# Substitutions in a minibinder against a CRISPR-associated protein from Desulfobulbus

This site on a CRISPR-associated protein from Desulfobulbus poses a mixed chemical problem. A binder has to pair with the backbone of an exposed strand and cover its nonpolar side chains while accommodating both acidic and basic neighbours. All structures and effects on binding described here are computed, not measured.

Target sequence: MPRVFLFFNHTLTEDQREALSRELTVTKIVLPPEELRSLWAAIPPDSPTLKDILVPVCSWLEKQSAAGDFILIQGEFGACYLLVQHALEFGLVPVYSTTERHAREKHLPDGRVQLEHTFDHVRFRRYGV

Starting binder, 86 residues: MRIIRKSNGSFGLIAKFPMKEWEEAMELGLELQERYKVWVNLDLDPSYGTPDNPRFSIIFDWIEDEEDLREMVRAIEEFRREIAAR

This is the structural model for those sequences.
């Protein structure tokens, strides 16, 4: 059964967790080692290139993943582009979560109204389709 | 909690949590991953719970030190006690 590897800068929401089973038929999630999670979360904005920076990520994926595994990729735009290219070349299925922004009114006990914004998961979409 | 002793001398540790504890349990799992340099997988198989009380597993792997294992078990037990006291 395929797994999903997370290169995702946020904790999965409840809707996203449910959607993994429903949309991708996946229940097993692999978290990258902490050093790779830290690297993905803090792509250096002052570096002119990213390919060398991402070598440890790509090397780890080649050792740990198998063709047909999903990889959830969301983060810094340039890093995402490179990782998606690598994933497709290696036979992985790169996806991302689409969201819809909603504004909700919260009525406080003292009568005030607070406007809150949420981003609700809609679906996992494959990159390059 | 389930402990798996492997022939190479390392350990696996499997801990189940109610899905409603997801954010705090994940926070604990990531802290243990960072502190002990272990691998983390998650299993959301619906057979671990019921539709009214879904559960998930955090699976720690490549625990090389038995003392680290004992510390991780104690941290999970403390987490469960703290949640139960709310």
């Amino acid at each position: 059964m395929p797994r999903v590897f997370l290169f995702f800068n946020h904790t999965l929401t409840e809707d996203q967790r449910e959607a993994l089973s429903r949309e991708l038929t996946v229940t097993k999630i692999v978290l990258p080692p902490e050093e790779l999670r830290s690297l993905w979360a803090a792509i250096p904005p002052d570096s002119p290139t990213l390919k060398d920076i991402l070598v440890p990520v790509c090397s780890w994926l080649e050792k740990q993943s198998a063709a047909g595994d999903f990889i959830l990729i969301q983060g810094e735009f340039g890093a995402c582009y490179l990782l998606v290219q690598h994933a497709l070349e290696f036979g992985l299925v790169p996806v991302y979560s689409t969201t819809e922004r909603h504004a909700r009114e919260k009525h406080l006990p003292d009568g005030r109204v607070q406007l809150e914004h949420t981003f609700d998961h809609v679906r996992f979409r494959r990159y390059g389709v | 909690m389930r402990i798996i002793r492997k022939s190479n001398g390392s350990f696996g540790l499997i801990a189940k949590f109610p899905m409603k504890e997801w954010e705090e349990a994940m926070e604990l799992g990531l802290e243990l991953q960072e502190r002990y340099k272990v691998w983390v997988n998650l299993d959301l198989d619906p057979s671990y719970g019921t539709p009214d009380n879904p559960r998930f597993s955090i699976i720690f792997d490549w625990i090389e030190d038995e003392e680290d294992l004992r510390e991780m078990v104690r941290a999970i037990e403390e987490f469960r006690r703290e949640i139960a006291a709310r």

The binder lays its third strand along target residues 27 to 31, with its first helix alongside. Each candidate carries substitutions in the incumbent, the best binder so far, which stays in place unless a replacement is stated.

1. In M19R+N41Q, the original methionine rests against target R17, and the third-strand asparagine grazes target I29 and V30. The pair is predicted to make a poorer binder than the start. No reliable bound arrangement emerges. Repulsion between the new arginine and target R17 is plausible, but neither substitution is tested alone.

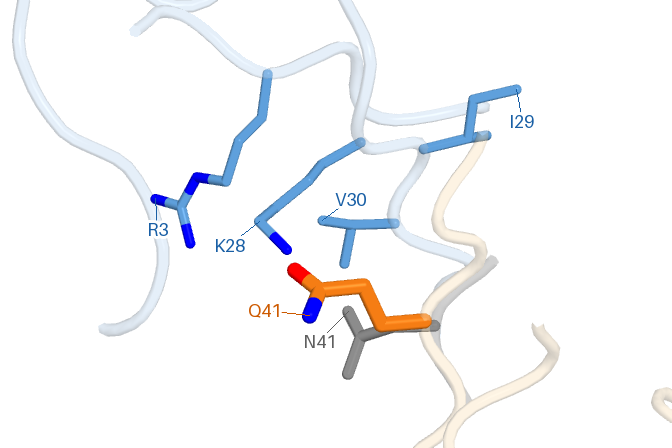
N41Q near target R3, K28, I29 and V30, with the old side chain gray, the new one orange and target residues blue. Dashes in these pictures mark polar contacts in a single prediction; some don't hold up in repeat predictions, and the text doesn't count them.

2. E34A replaces a first-helix glutamate that lies against the target's own E34. It produces a predicted gain in binding and is carried forward. Alanine still touches target E34, so the benefit probably comes from keeping contact while removing repulsion between two carboxylates.

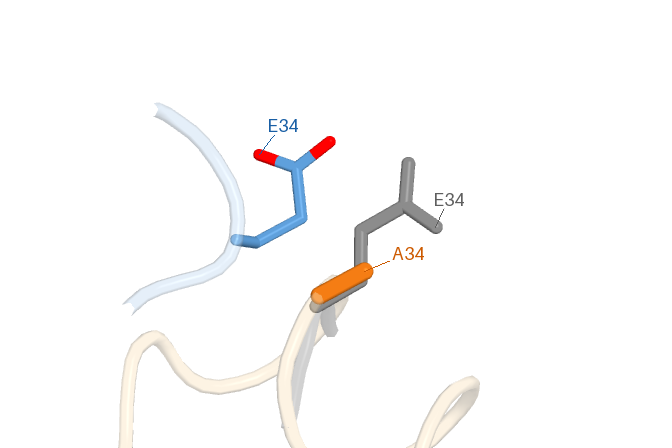
Binder substitution E34A beside target E34.

3. P46G alters a loop proline in marginal contact with target T27. With this change, recognition of the target is expected to deteriorate sharply. The binder can no longer be placed with confidence. Since proline contributes little direct contact, its rigid ring may serve to hold the loop in shape.

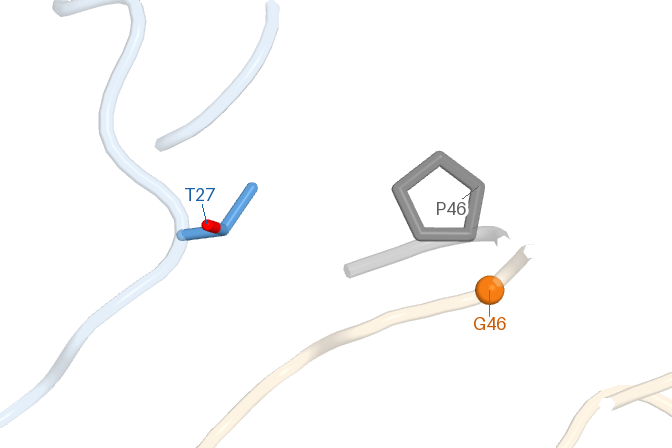
P46G, overlaid on the earlier design's pose, near target T27.

4. Q33M replaces a first-helix glutamine that hydrogen-bonds to the backbone of target P32 and to target R37. Computed binding is far worse than the incumbent's, and no dependable pose is found. Methionine is similar in size but lacks the amide, which suggests that the hydrogen bonds matter more than filling the space.

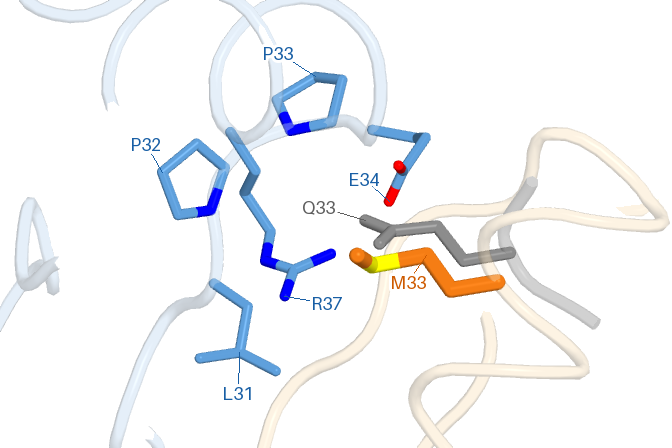
Q33M among target L31, P32, P33, E34 and R37.

5. D45S changes a loop aspartate that only brushes target T27. The result is predicted to be a much poorer binder. Serine brushes the same residue, while binder W22 loses its packing against target T11. These small differences do not readily explain so large a loss.

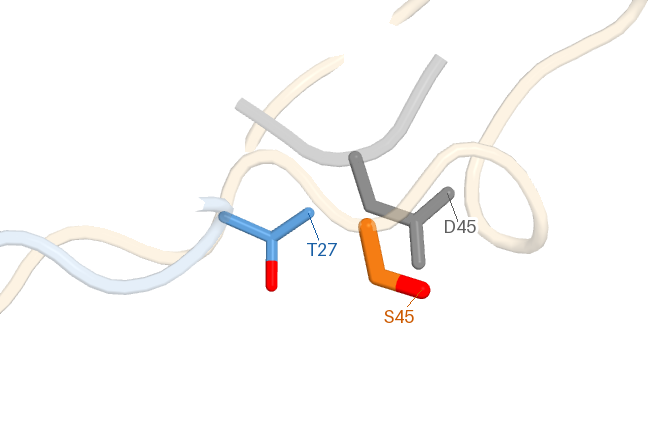
D45S beside target T27.

6. Q33R+A34E replaces the glutamine bonded to target P32 and R37, together with the alanine touching target E34. Introduced into the incumbent, the pair produces a large predicted loss in binding. The bound position becomes uncertain. Both changes may bring like charges together, arginine near target R37 and glutamate near target E34.

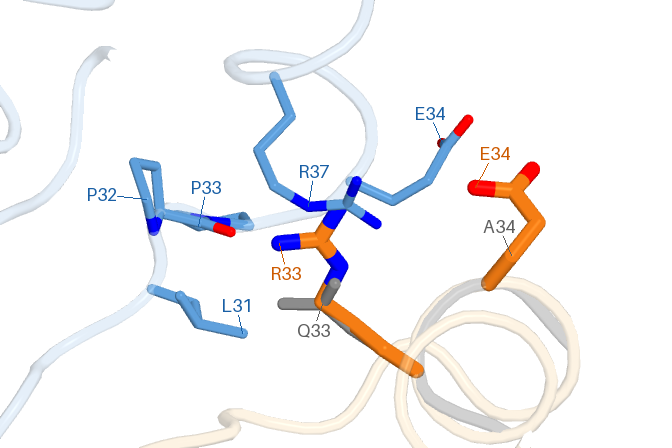
Q33R+A34E, overlaid on the earlier design's pose, near target P32, E34 and R37.

7. Q33H+P46T exchanges the same hydrogen-bonding glutamine and the proline bordering target T27. Should both be made, recognition is predicted to deteriorate severely. No convincing complex results. Histidine may miss the amide's bonding geometry and threonine may loosen the loop, but their shares cannot be separated.

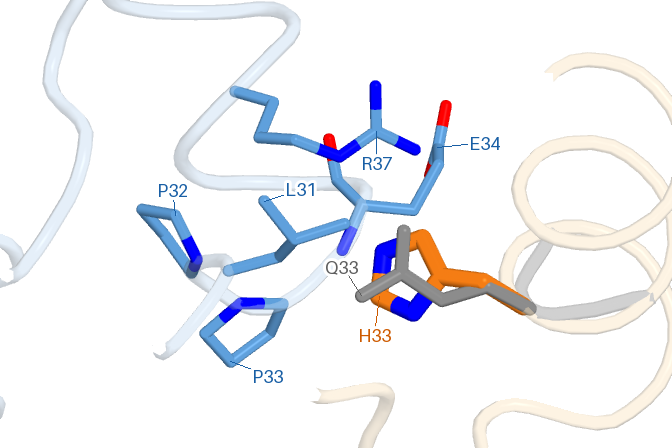
Q33H, overlaid on the earlier design's pose, near target P32, E34 and R37.

8. Q33N shortens by one methylene the side chain that reaches target P32 and R37. Modelled binding falls far below the incumbent's, with no well-defined placement on the target. Because asparagine retains the amide, the position appears to need glutamine's reach as well as its chemistry.

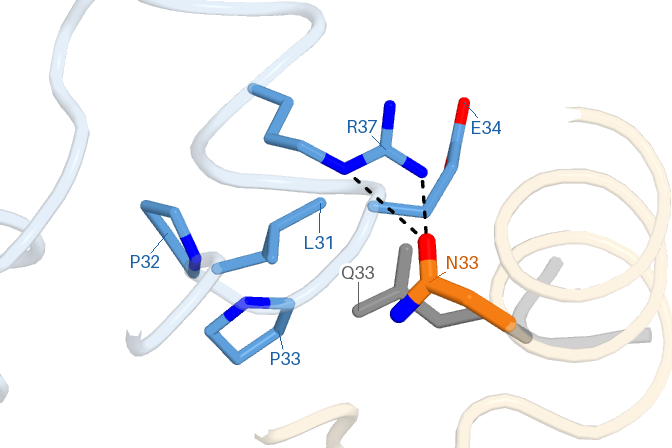
Q33N among target L31, P32, P33, E34 and R37.

9. A34Y+D43S replaces the alanine against target E34 and a third-strand aspartate that forms a salt bridge with target K28. This candidate is predicted to bind much more poorly. Tyrosine maintains contact with target E34, but serine only skims target T27 and K28. Binder V40 also loses its backbone hydrogen bond to target L31, and binder W22 its packing against target T11. The missing charge pair, the added bulk or both may disturb strand pairing.

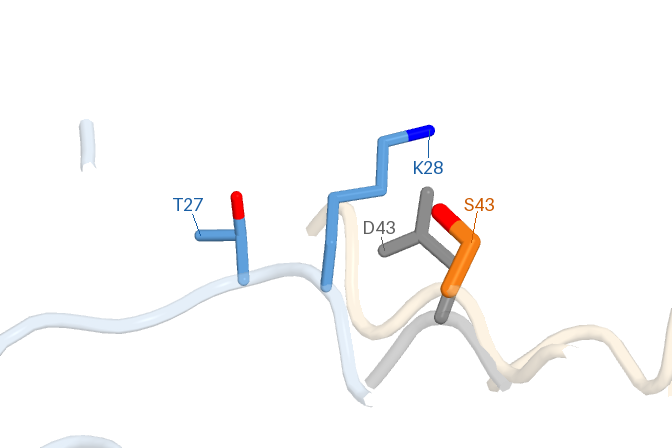
D43S beside target T27 and K28.

10. G12Q adds a side chain in the second strand, where glycine has no persistent contact with the target. It produces a computed gain in binding and joins E34A in the incumbent. Glutamine has no lasting target contact either, so the interface offers no explanation, although an effect on the binder's own fold is possible.

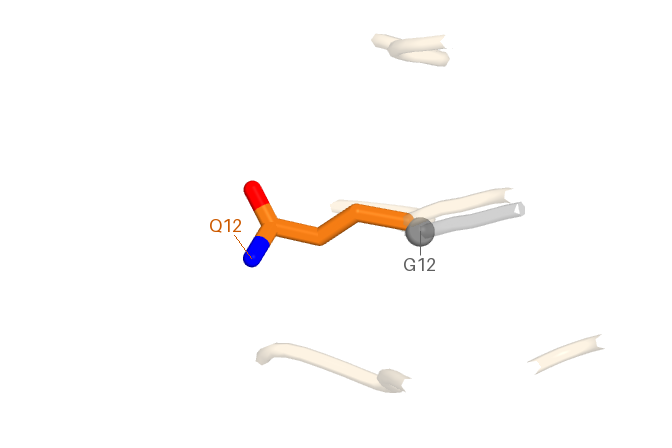
G12Q, with no target residue close enough to be drawn.

11. K37R+L44V alters two loop residues. In this incumbent the lysine scarcely reaches target E34, while the leucine lies against target R17 and I29 and shares a backbone hydrogen bond with target T27. With both changes, recognition is expected to worsen greatly. The binder shifts, its W22 loses packing against target T11, and arginine only grazes target E34 and E35. Valine keeps the backbone bond and the contact with target R17, but trades target I29 for T27. It may be too short to replace leucine, though its effect is not isolated.

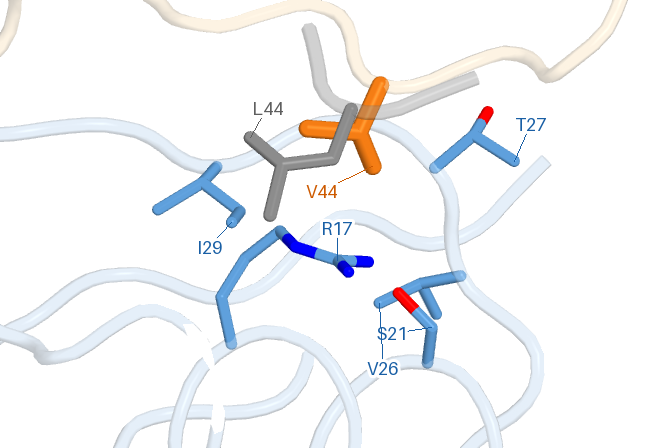
L44V among target R17, S21, V26, T27 and I29.

12. E23D+D45H changes a first-helix glutamate lightly touching target T11 and the loop aspartate lightly touching target T27. Predicted binding is better than the incumbent's, and both substitutions are carried forward. Both contacts stay marginal and leave the gain unexplained. Binder W22 loses its packing against target T11 and binder position 45 loses its negative charge, just as with D45S, so neither event alone seems to account for that earlier loss.

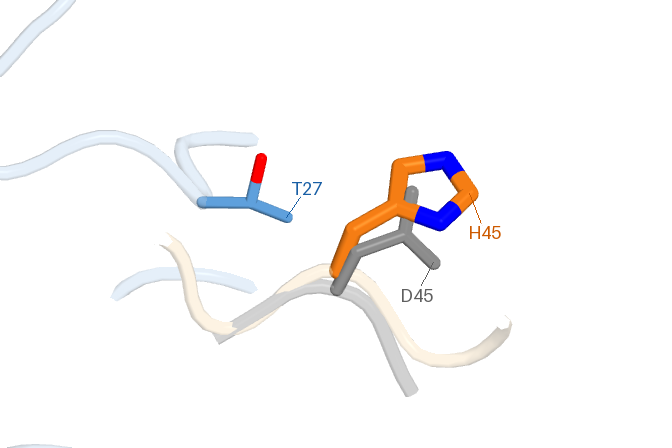
D45H beside target T27.

13. N41W+L42G alters the third strand, where asparagine skims target I29, V30 and L31, and leucine meets target I29 through both packing and a backbone hydrogen bond. The pair is predicted to yield a far poorer binder, which has no trustworthy pose. Glycine probably removes nonpolar cover and destabilizes the strand, while tryptophan may crowd it; either could be responsible.

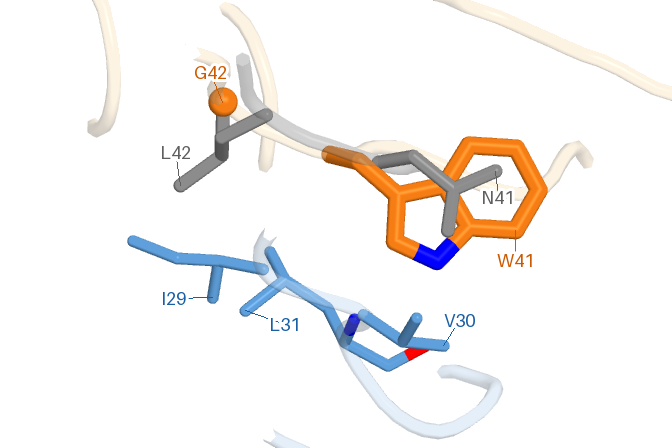
N41W+L42G, overlaid on the earlier design's pose, along target I29, V30 and L31.

14. K37M replaces the loop lysine, which in the current incumbent forms a salt bridge with target E34. It produces a modelled loss in binding. Methionine finds no stable partner on the target, suggesting that lysine's value lies in its positive charge.

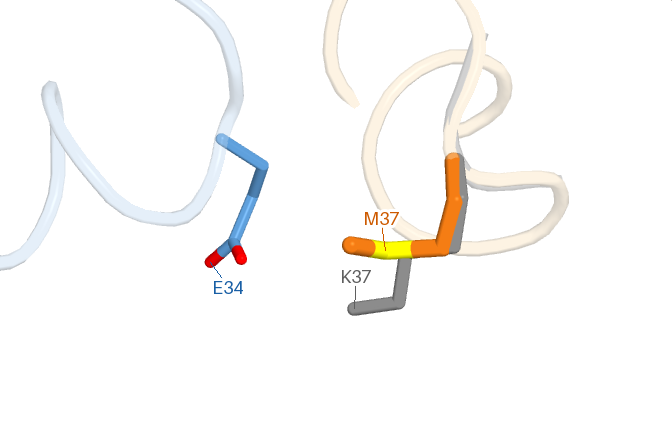
K37M beside target E34.

15. N41S shrinks the strand residue in glancing contact with target I29, V30 and L31. Recognition is predicted to continue essentially unaltered, and the incumbent stays. Serine settles against target V30, and binder Q33 gains contact with target P33. The asparagine amide therefore seems dispensable, and the added contacts bring no evident benefit.

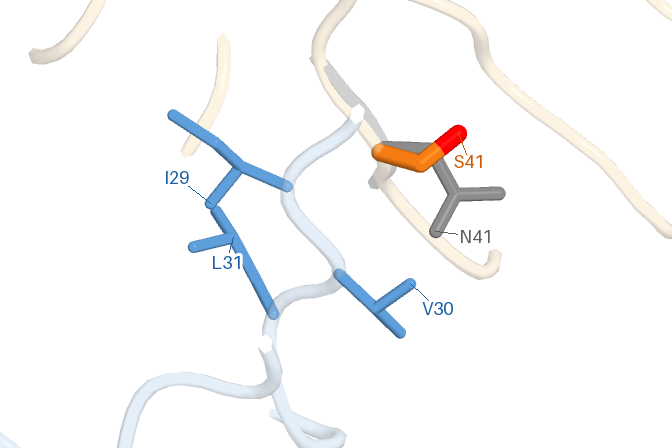
N41S along target I29, V30 and L31.

16. L30V changes a first-helix leucine at the fringe of target L31 and R37. Computed binding is worse than the incumbent's. Valine lies against target R37, while binder Q33 exchanges its packing against target E34 for P33. A beta-branched residue suits a helix less well and may displace this sensitive glutamine.

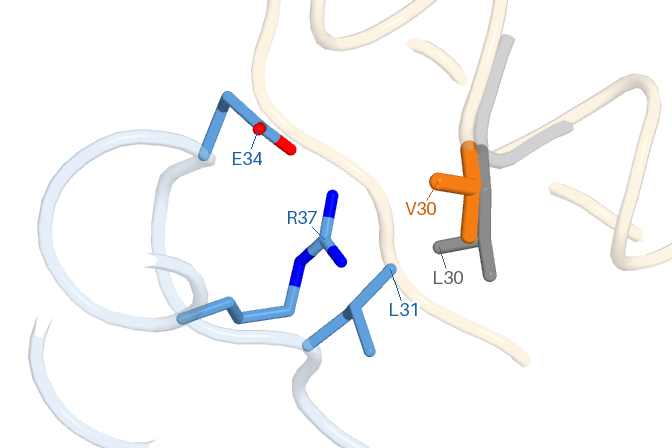
L30V near target L31, E34 and R37.

The best design overall is candidate 12, which carries G12Q+E23D+E34A+D45H and is predicted to bind far better than the start, with a confidently modelled interface.

Final sequence: MRIIRKSNGSFQLIAKFPMKEWDEAMELGLELQARYKVWVNLDLHPSYGTPDNPRFSIIFDWIEDEEDLREMVRAIEEFRREIAAR

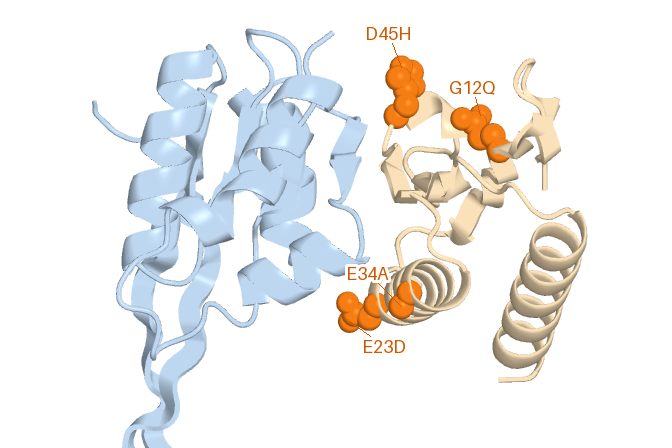
The whole final complex, with the target pale blue, the binder pale orange and side chains that differ from the start as orange spheres.

The predictions favor a binder whose V40, L42 and L44 pair through their backbones with target L31, I29 and T27, and whose nonpolar side chains there cover target L31, I29 and R17. Around this core, binder M19 meets target R17, binder W22 meets target L12 and R17, and binder W39 meets target Q64. None of these binder positions is varied alone.

The clearest side-chain preference is for glutamine at binder position 33, bridging target P32 and R37. The predictions also favor a small, neutral residue at binder position 34 and lysine at 37, both facing target E34, with proline at 46 and leucine at 30. An acid at binder position 43, opposite target K28, probably helps, and position 41 accepts either asparagine or serine. Binder Q12 and the D23 and H45 pair are favored for reasons the contacts do not reveal. They disfavor like charges across the interface, serine at binder position 45, and changes likely to loosen the paired strand or the loop that follows it.